Mutating an antibody Fv against nucleoid-associated protein DSM19430T_32540

The target was the bacterial nucleoid-associated protein DSM19430T_32540: MRGMNDMLRQAQQMQRKMTELQDQLGTRTVEATSGGGMVAVVCNGKQDILSIKIDPAAVDPSDVDMLQDLVLTAINEAIRQSKAMVEKEMGAITGGMKIPGLF

The starting design was an antibody Fv with heavy and light variable domains: VH: QVQLVQSGAEVKKPGASVKVSCKGSGYTFEDHFLHWVRQAPGQRLEWIGEIVPGVRKTYYNQKFKGRVTLTVDISASTAYMELSSLRSEDTAVYYCARQGMSESGDLFFDVWGQGTLVTVSS VL: DVVMTQSPLSLPVTPGEPASISCRSSQSLVNIQGLSRLNWYLQKPGQSPQLLIYGASNRFSGVPDRFSGSGSGTDFTLKISRVEAEDVGVYYCMQMRQLPLTFGQGTKVEIK

The predicted pose of the binder on its target:
């Protein structure tokens, strides 16, 4: 009986922490770069792209493909880091337990 | 402890290729960009290229155009640099280096491999 | 390409004395975020390079406070307030503002 009550209390604590994290995902951010820092992208925990900053050194009108590639790389890396951050934070709350559909 | 450990020295003939490995440990491999830098005897450090492991994107110094290929095996936490059509002037120590970032967004190479001597001679 | 020029290229010093190394870039290293994309590395004899200073003036973790960096734009300086025997080696500045990343020629610091 006591082990059941402890398990229920821990589950309730985990649910409260996960709800708090989900409420805060929009305010947690990551920054990713490409081309040695020539493009920088900030993304939040909901995978919204909040800013793209392009150094003029990355802009060559005769090579738009390179600029597009640099931007795409930084965006994709920012999204990857956002997913990893959320997965790590959720894993810390669950004690490493996988919950289907949540991750 | 974060480490980068490179493969051993190589002796090659002109026209051959070399593939140098760089194994990372003590950190999440795909979370950091890797760079390759070489140093010929008595010369300055020279940047070869970078690889973004998380999205498998590469950028090369145009000096090595068509001769260098950077790859990664994330499951093995290992990066590779292959340099083809070797010449005597490619004799150098080749380094891998990890890109770090400060909280304010400064960029730097915070961890370097021990270096791999590649000798190209006939 | 951004050209990095160091001065002097050879710097014999007496232990306990100060040392100063200049690095100039062919264009400004201040990026769009206002950060100086200039780093300093030390390569001790027989070793790989190690980071000393990032962002022109910030000491990397574990670097003694006798090392300091200053400068902005195109002109940068690394200072060692009192040179010790362990400080011998080749010092490189490196820019990370744009590709290709480029290094200075190196400054060899040695005990005379």
């Amino acid at each position: 009986m006591r082990g059941m009550n402890d398990m229920l209390r821990q589950a309730q604590q985990m649910q409260r922490k996960m709800t708090e994290l989900q409420d805060q995902l929009g305010t947690r951010t990551v920054e990713a770069t490409s081309g040695g820092g020539m493009v920088a992208v900030v993304c939040n925990g909901k995978q919204d792209i909040l800013s793209i900053k392009i150094d003029p050194a990355a802009v060559d009108p005769s090579d738009v493909d390179m600029l597009q590639d640099l931007v795409l790389t930084a965006i994709n890396e920012a999204i990857r880091q956002s997913k990893a951050m959320v997965e790590k934070e959720m894993g810390a709350i669950t004690g490493g337990m996988k919950i289907p559909g949540l991750f | 402890q974060v480490q980068l450990v490179q493969s051993g020295a190589e002796v090659k003939k002109p026209g051959a290729s070399v593939k140098v490995s760089c194994k990372g440990s003590g950190y999440t491999f795909e979370d950091h960009f890797l760079h390759w830098v070489r140093q010929a005897p008595g010369q300055r450090l020279e940047w070869i290229g970078e690889i973004v492991p998380g999205v498998r994107k590469t950028y090369y110094n145009q000096k090595f155009k068509g001769r260098v290929t950077l790859t990664v095996d994330i499951s093995a936490s290992t990066a590779y640099m292959e340099l083809s059509s070797l010449r005597s002037e490619d004799t150098a120590v080749y380094y891998c280096a990890r890109q770090g970032m400060s909280e304010s967004g400064d960029l730097f190479f915070d961890v370097w491999g021990q270096g791999t001597l590649v000798t190209v001679s006939s | 390409d951004v050209v990095m020029t160091q001065s002097p290229l050879s710097l014999p010093v007496t232990p306990g004395e100060p040392a100063s190394i200049s690095c100039r870039s062919s264009q400004s290293l201040v990026n769009i975020q206002g950060l100086s994309r200039l780093n300093w590395y030390l390569q001790k004899p027989g070793q790989s390079p190690q980071l000393l200073i990032y962002g022109a003036s910030n000491r990397f973790s574990g670097v003694p406070d006798r090392f300091s960096g200053s400068g902005s734009g195109t002109d940068f300086t690394l200072k060692i307030s009192r040179v010790e025997a362990e400080d011998v080696g080749v010092y490189y500045c490196m820019q990370m503002r744009q590709l290709p990343l480029t290094f200075g020629q190196g400054t060899k610091v040695e005990i005379k």

Residues are numbered sequentially along each chain, not by an antibody numbering scheme. All structures and outcomes described here came from computation, and none was measured in an experiment.

The site combined a helical face of the target, carrying Asp69, Thr73, Glu77 and Arg80, with a strand leading from Thr33 into a loop of Gly35, Gly36 and Gly37. The heavy chain met these features through its binding loops CDR-H1 and CDR-H2, while the light chain lay against target Gly35, Met38, Ile54, Asp55 and Ala57. Each round was built on and compared with the working design, meaning the best one so far.

Round 1. Glutamate in place of heavy Gln99, in CDR-H3, was computed to be strongly unfavorable. The glutamine had only grazed target Thr33, and the variant could not be placed reliably on the target. So slight a contact does not explain the loss, although a new charge may have been costly in a partly enclosed spot. Gln99 was kept.

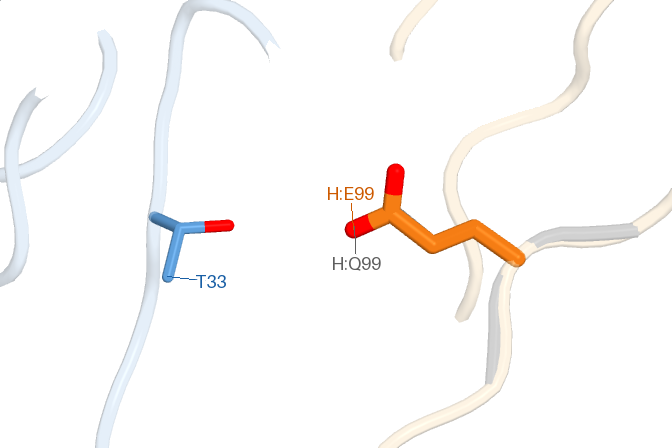
Glutamate in place of heavy Gln99 near target Thr33, overlaid on the earlier pose, with the old side chain gray, the new one orange and the target blue. Dashes in these pictures mark polar contacts in a single prediction; the text goes by what most predictions agree on, which may be fewer bonds.

Round 2. Asparagine in place of heavy Tyr59 and valine in place of light Gln98 gave what was expected to be a much weaker binder. The tyrosine, in CDR-H2, had rested against target Met66 and Leu70 and hydrogen-bonded to Asp69 and Thr73. The glutamine, in CDR-L3, had touched target Ala57. No dependable pose emerged, and both mutations were dropped. Asparagine probably lacked the ring's reach and surface, but the two effects could not be separated.

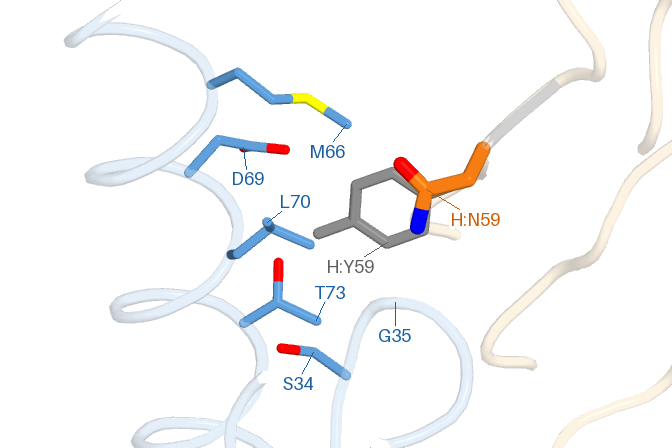
Asparagine in place of heavy Tyr59, overlaid on the earlier pose near target Met66, Asp69, Leu70 and Thr73.

Round 3. With histidine in place of heavy Asp31, in CDR-H1, the computed effect was highly unfavorable. The aspartate had formed a salt bridge with target Arg80, which histidine, lacking a negative charge, cannot reproduce. That loss was a plausible cause, though the variant's own contacts were uncertain. Asp31 stayed.

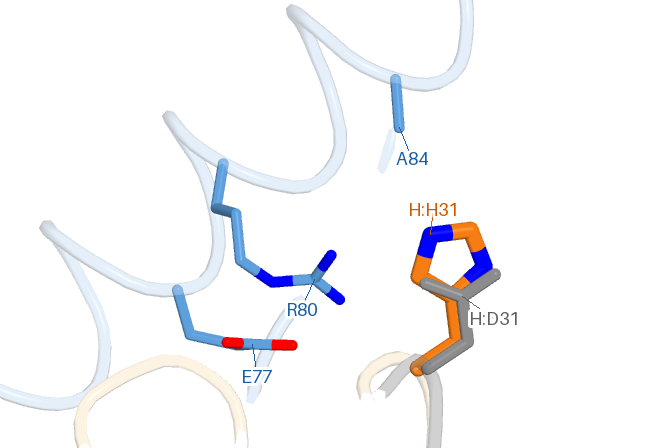
Histidine in place of heavy Asp31, overlaid on the earlier pose near target Glu77 and Arg80.

Round 4. Alanine in place of heavy Leu107, in CDR-H3, was expected to make a far weaker binder and was discarded. The leucine had made only glancing contact with target Thr33, Gly36 and Gly37, yet the variant had no convincing pose. The larger side chain may have supported the shape of its own loop.

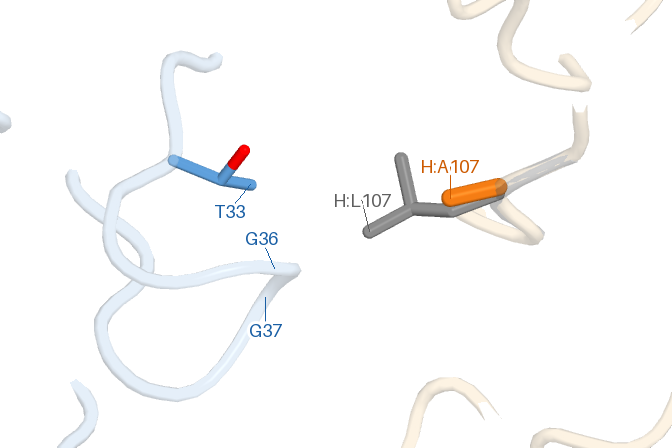
Alanine in place of heavy Leu107, overlaid on the earlier pose near target Thr33, Gly36 and Gly37.

Round 5. Tyrosine went in place of heavy Gly54, in CDR-H2, and was computed to be very unfavorable. The glycine had sat just within reach of target Glu77 and Arg80, and the new complex could not be modelled with confidence. The ring may have been too bulky, or the loop may have needed backbone angles that glycine adopts most easily. Gly54 remained.

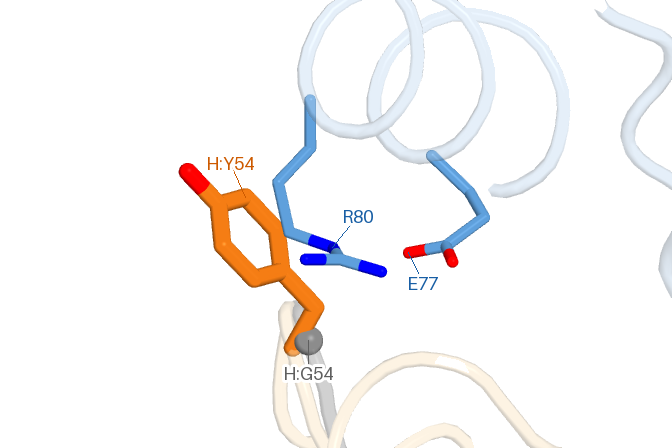
Tyrosine in place of heavy Gly54, overlaid on the earlier pose near target Glu77 and Arg80.

Round 6. Arginine in place of both heavy Val52 and heavy Lys57, with tyrosine in place of light Arg97, was computed to be unfavorable. In CDR-H2, Val52 had brushed target Thr73 and Glu77, while Lys57 had lain against target Thr73 and formed a salt bridge with Asp69. Light Arg97, in CDR-L3, had paired with target Asp55. Crowding at heavy position 52 or loss of the light-chain salt bridge could have contributed, but the pose was uncertain and no mutation was isolated. All three were set aside.

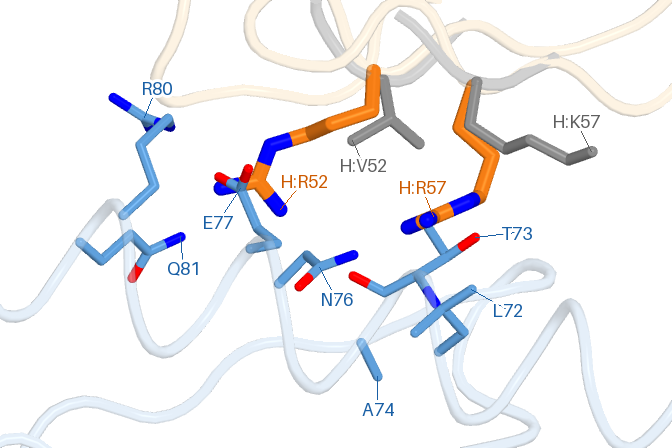
Arginines in place of heavy Val52 and Lys57, overlaid on the earlier pose near target Thr73, Asn76 and Glu77.

Round 7. Histidine in place of heavy Gln99 was expected to yield a much weaker binder. The faint contact with target Thr33 again offered little explanation, and no trustworthy pose was found. Since both glutamate and histidine fared badly, the position may have depended on the shape and hydrogen-bonding pattern of glutamine, which was retained.

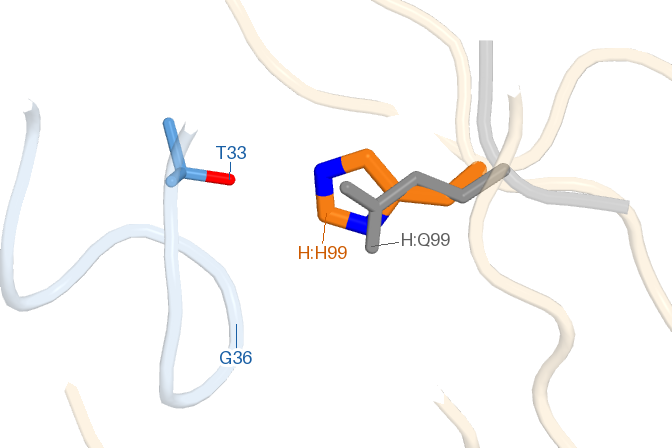
Histidine in place of heavy Gln99, with target Thr33 and Gly36.

Round 8. For serine in place of heavy Lys57, the computed result was strongly unfavorable. The variant had no reliable pose, but serine is short and uncharged, so it presumably gave up both the salt bridge to target Asp69 and the packing against Thr73. The working design kept its lysine.

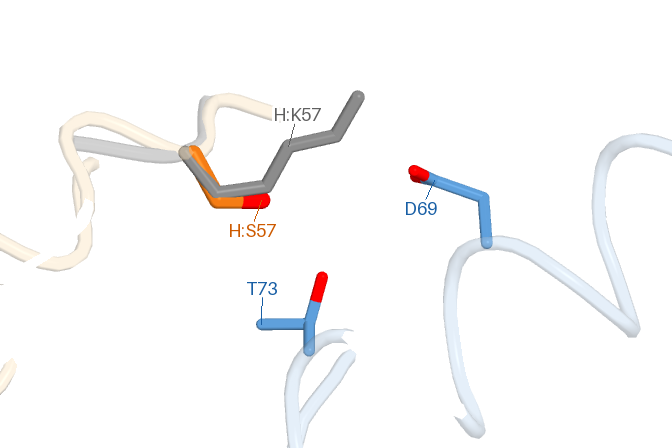
Serine in place of heavy Lys57, overlaid on the earlier pose near target Asp69 and Thr73.

Round 9. Lysine in place of heavy Phe33 and glycine in place of light Arg97 gave what was expected to be a stronger binder. The phenylalanine, in CDR-H1, had leaned on target Thr33 and Glu77, whereas lysine hydrogen-bonded to Thr33 and the backbone of Gly36. The glycine lost the salt bridge to target Asp55 and made little contact. Elsewhere, the backbone of light Ile32 gained a hydrogen bond to target Asp55, heavy Tyr59 gained one to the backbone of target Asp69, and heavy Asp31 came near the like-charged target Glu77. A hydrogen-bond donor may have suited the polar strand better than a ring did, though neither mutation was tested alone. Both were carried forward.

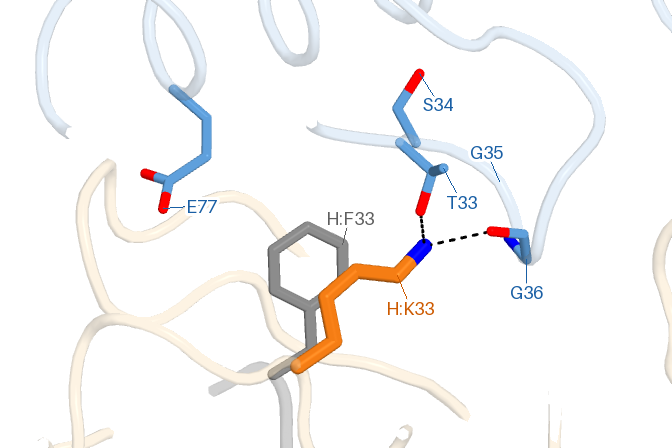
Lysine in place of heavy Phe33, with target Thr33, Gly36 and Glu77.

Round 10. Phenylalanine in place of heavy Glu30, lysine in place of heavy Tyr59 and isoleucine in place of light Leu99 were together computed to be very unfavorable. Glu30, in CDR-H1, had touched target Arg80 and hydrogen-bonded to it through its own backbone. Leu99, in CDR-L3, had covered target Gly35 and Met38. Losing the tyrosine's packing and hydrogen bonds on the helix was a likely cause, but an unproven one, with three changes and no clear pose. None was kept.

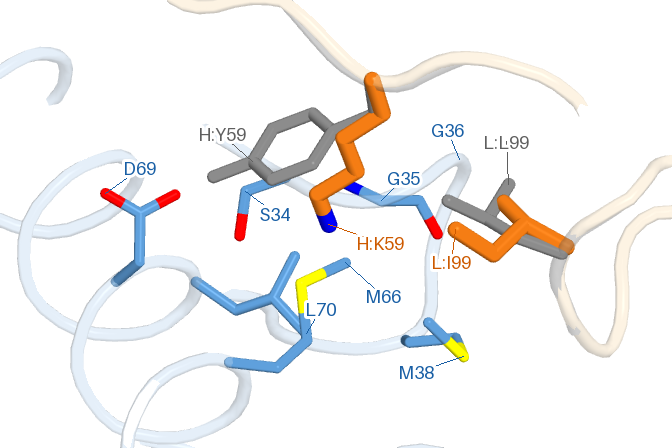
Lysine in place of heavy Tyr59 and isoleucine in place of light Leu99, overlaid on the earlier pose near target Gly35, Met38, Met66 and Asp69.

Round 11. Valine in place of heavy Pro53, in CDR-H2, was computed to be favorable and joined the working design. Neither residue made lasting contact with the target, so the contacts did not explain the gain. Releasing proline's backbone constraint may have let the loop settle better.

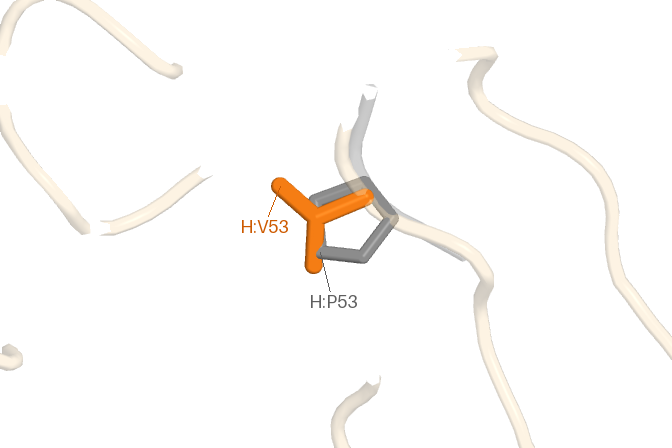
Valine in place of heavy Pro53, with no target residue near enough to be drawn.

Round 12. With arginine in place of light Gly97, restoring the starting residue, the design was expected to be a stronger binder. Arginine again lay against target Asp55 and formed a salt bridge, which apparently outweighed the loss of the backbone hydrogen bond from light Ile32. This suggested that round 9 had owed its gain to heavy Lys33, and showed why mutations accepted together are worth retesting singly. The arginine was adopted.

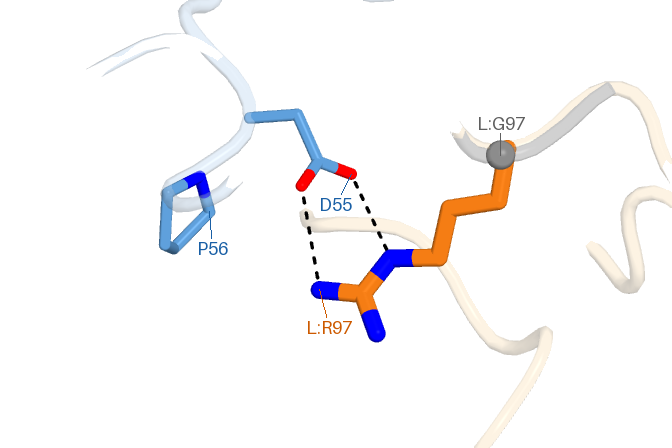
Arginine in place of light Gly97, with target Asp55 and Pro56.

Round 13. Aspartate in place of heavy Glu30, serine in place of heavy Glu50 and valine in place of light Leu99 were expected to produce a far weaker binder. Glu50, in CDR-H2, had hydrogen-bonded to the backbone of target Gly35 and Gly36. Heavy Glu30 had met target Arg80, and light Leu99 had met target Gly35 and Met38. Every replacement was shorter and may have fallen out of reach, but no firm pose was available to show this. The set was rejected.

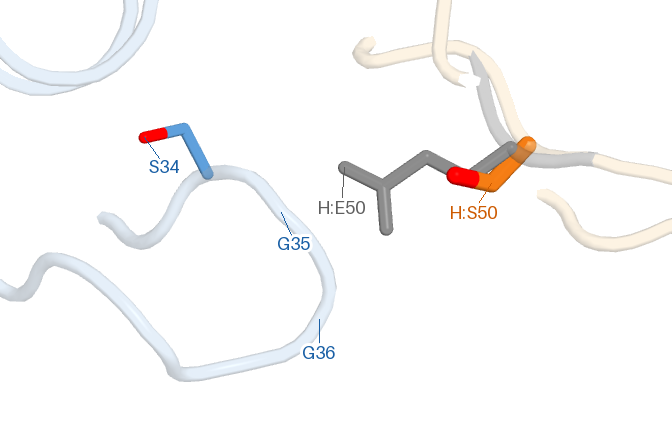
Serine in place of heavy Glu50, overlaid on the earlier pose near target Ser34, Gly35 and Gly36.

Round 14. Alanine in place of heavy Tyr59 was computed to be highly unfavorable. The tyrosine had spread across target Met66, Asp69, Leu70 and Thr73, hydrogen-bonding to Asp69 and Thr73, and a methyl group could supply little of that. The variant could not be positioned reliably. This single mutation supported the idea that losing the tyrosine had also hurt in rounds 2 and 10, and Tyr59 stayed.

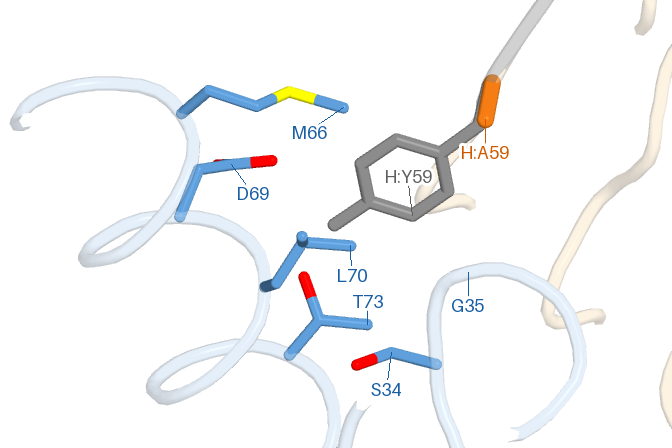
Alanine in place of heavy Tyr59, overlaid on the earlier pose near target Met66, Asp69, Leu70 and Thr73.

Round 15. Asparagine in place of heavy Lys33, with arginine in place of both heavy Lys57 and heavy Met101, was computed to be favorable. Asparagine kept hydrogen bonds to the side chain and backbone of target Thr33 but lost the one to Gly36. Heavy Arg57 preserved the salt bridge to target Asp69 and the packing against Thr73. In CDR-H3, methionine had simply rested against target Glu31, and arginine added a salt bridge there. Heavy Val52 also gained contact with target Ser34. The new charge pair may have helped, but the credit belonged to the whole set, which was kept.

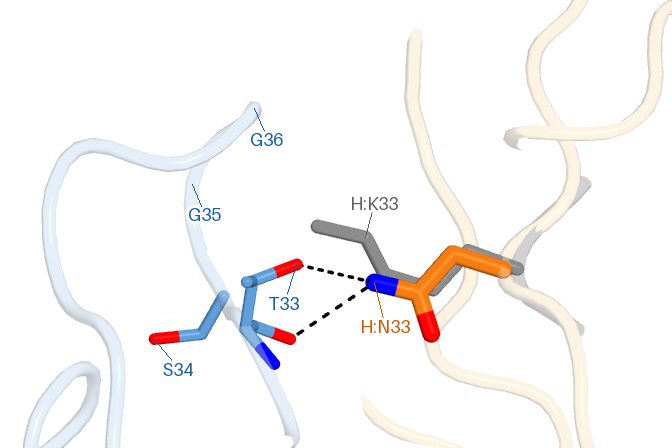
Asparagine in place of heavy Lys33, with target Thr33, Ser34, Gly35 and Gly36.

The design from round 15 was the best overall and was expected to be a much stronger binder than the start. It differed by Asn33, Val53, Arg57 and Arg101, all in the heavy chain, and its interface was predicted with confidence.

Its sequence was: VH: QVQLVQSGAEVKKPGASVKVSCKGSGYTFEDHNLHWVRQAPGQRLEWIGEIVVGVRRTYYNQKFKGRVTLTVDISASTAYMELSSLRSEDTAVYYCARQGRSESGDLFFDVWGQGTLVTVSS VL: DVVMTQSPLSLPVTPGEPASISCRSSQSLVNIQGLSRLNWYLQKPGQSPQLLIYGASNRFSGVPDRFSGSGSGTDFTLKISRVEAEDVGVYYCMQMRQLPLTFGQGTKVEIK

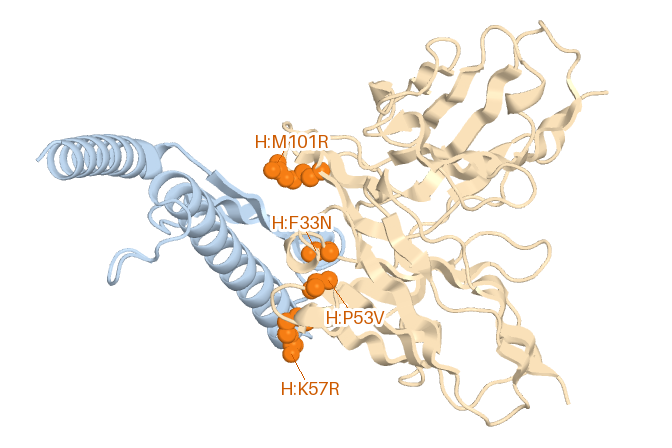
The whole final complex, with the target pale blue, the binder pale orange and the side chains that differ from the start as orange spheres.

Against this target, the predictions favored complementary charges: arginine at heavy 101 for target Glu31, a long basic residue at heavy 57 for target Asp69, arginine at light 97 for target Asp55, and aspartate at heavy 31 for target Arg80. They also favored tyrosine at heavy 59 against the helix, valine over proline at heavy 53 and, by inference, a polar hydrogen-bond donor at heavy 33 facing target Thr33. Heavy Glu50 and light Leu99 held the target's glycine loop in the models, although neither was tested alone. The changes they disfavored were removing those salt bridges or the tyrosine, putting a bulky ring at heavy Gly54, trimming heavy Leu107, and exchanging heavy Gln99 for glutamate or histidine, even though these last three residues had at first hardly met the target.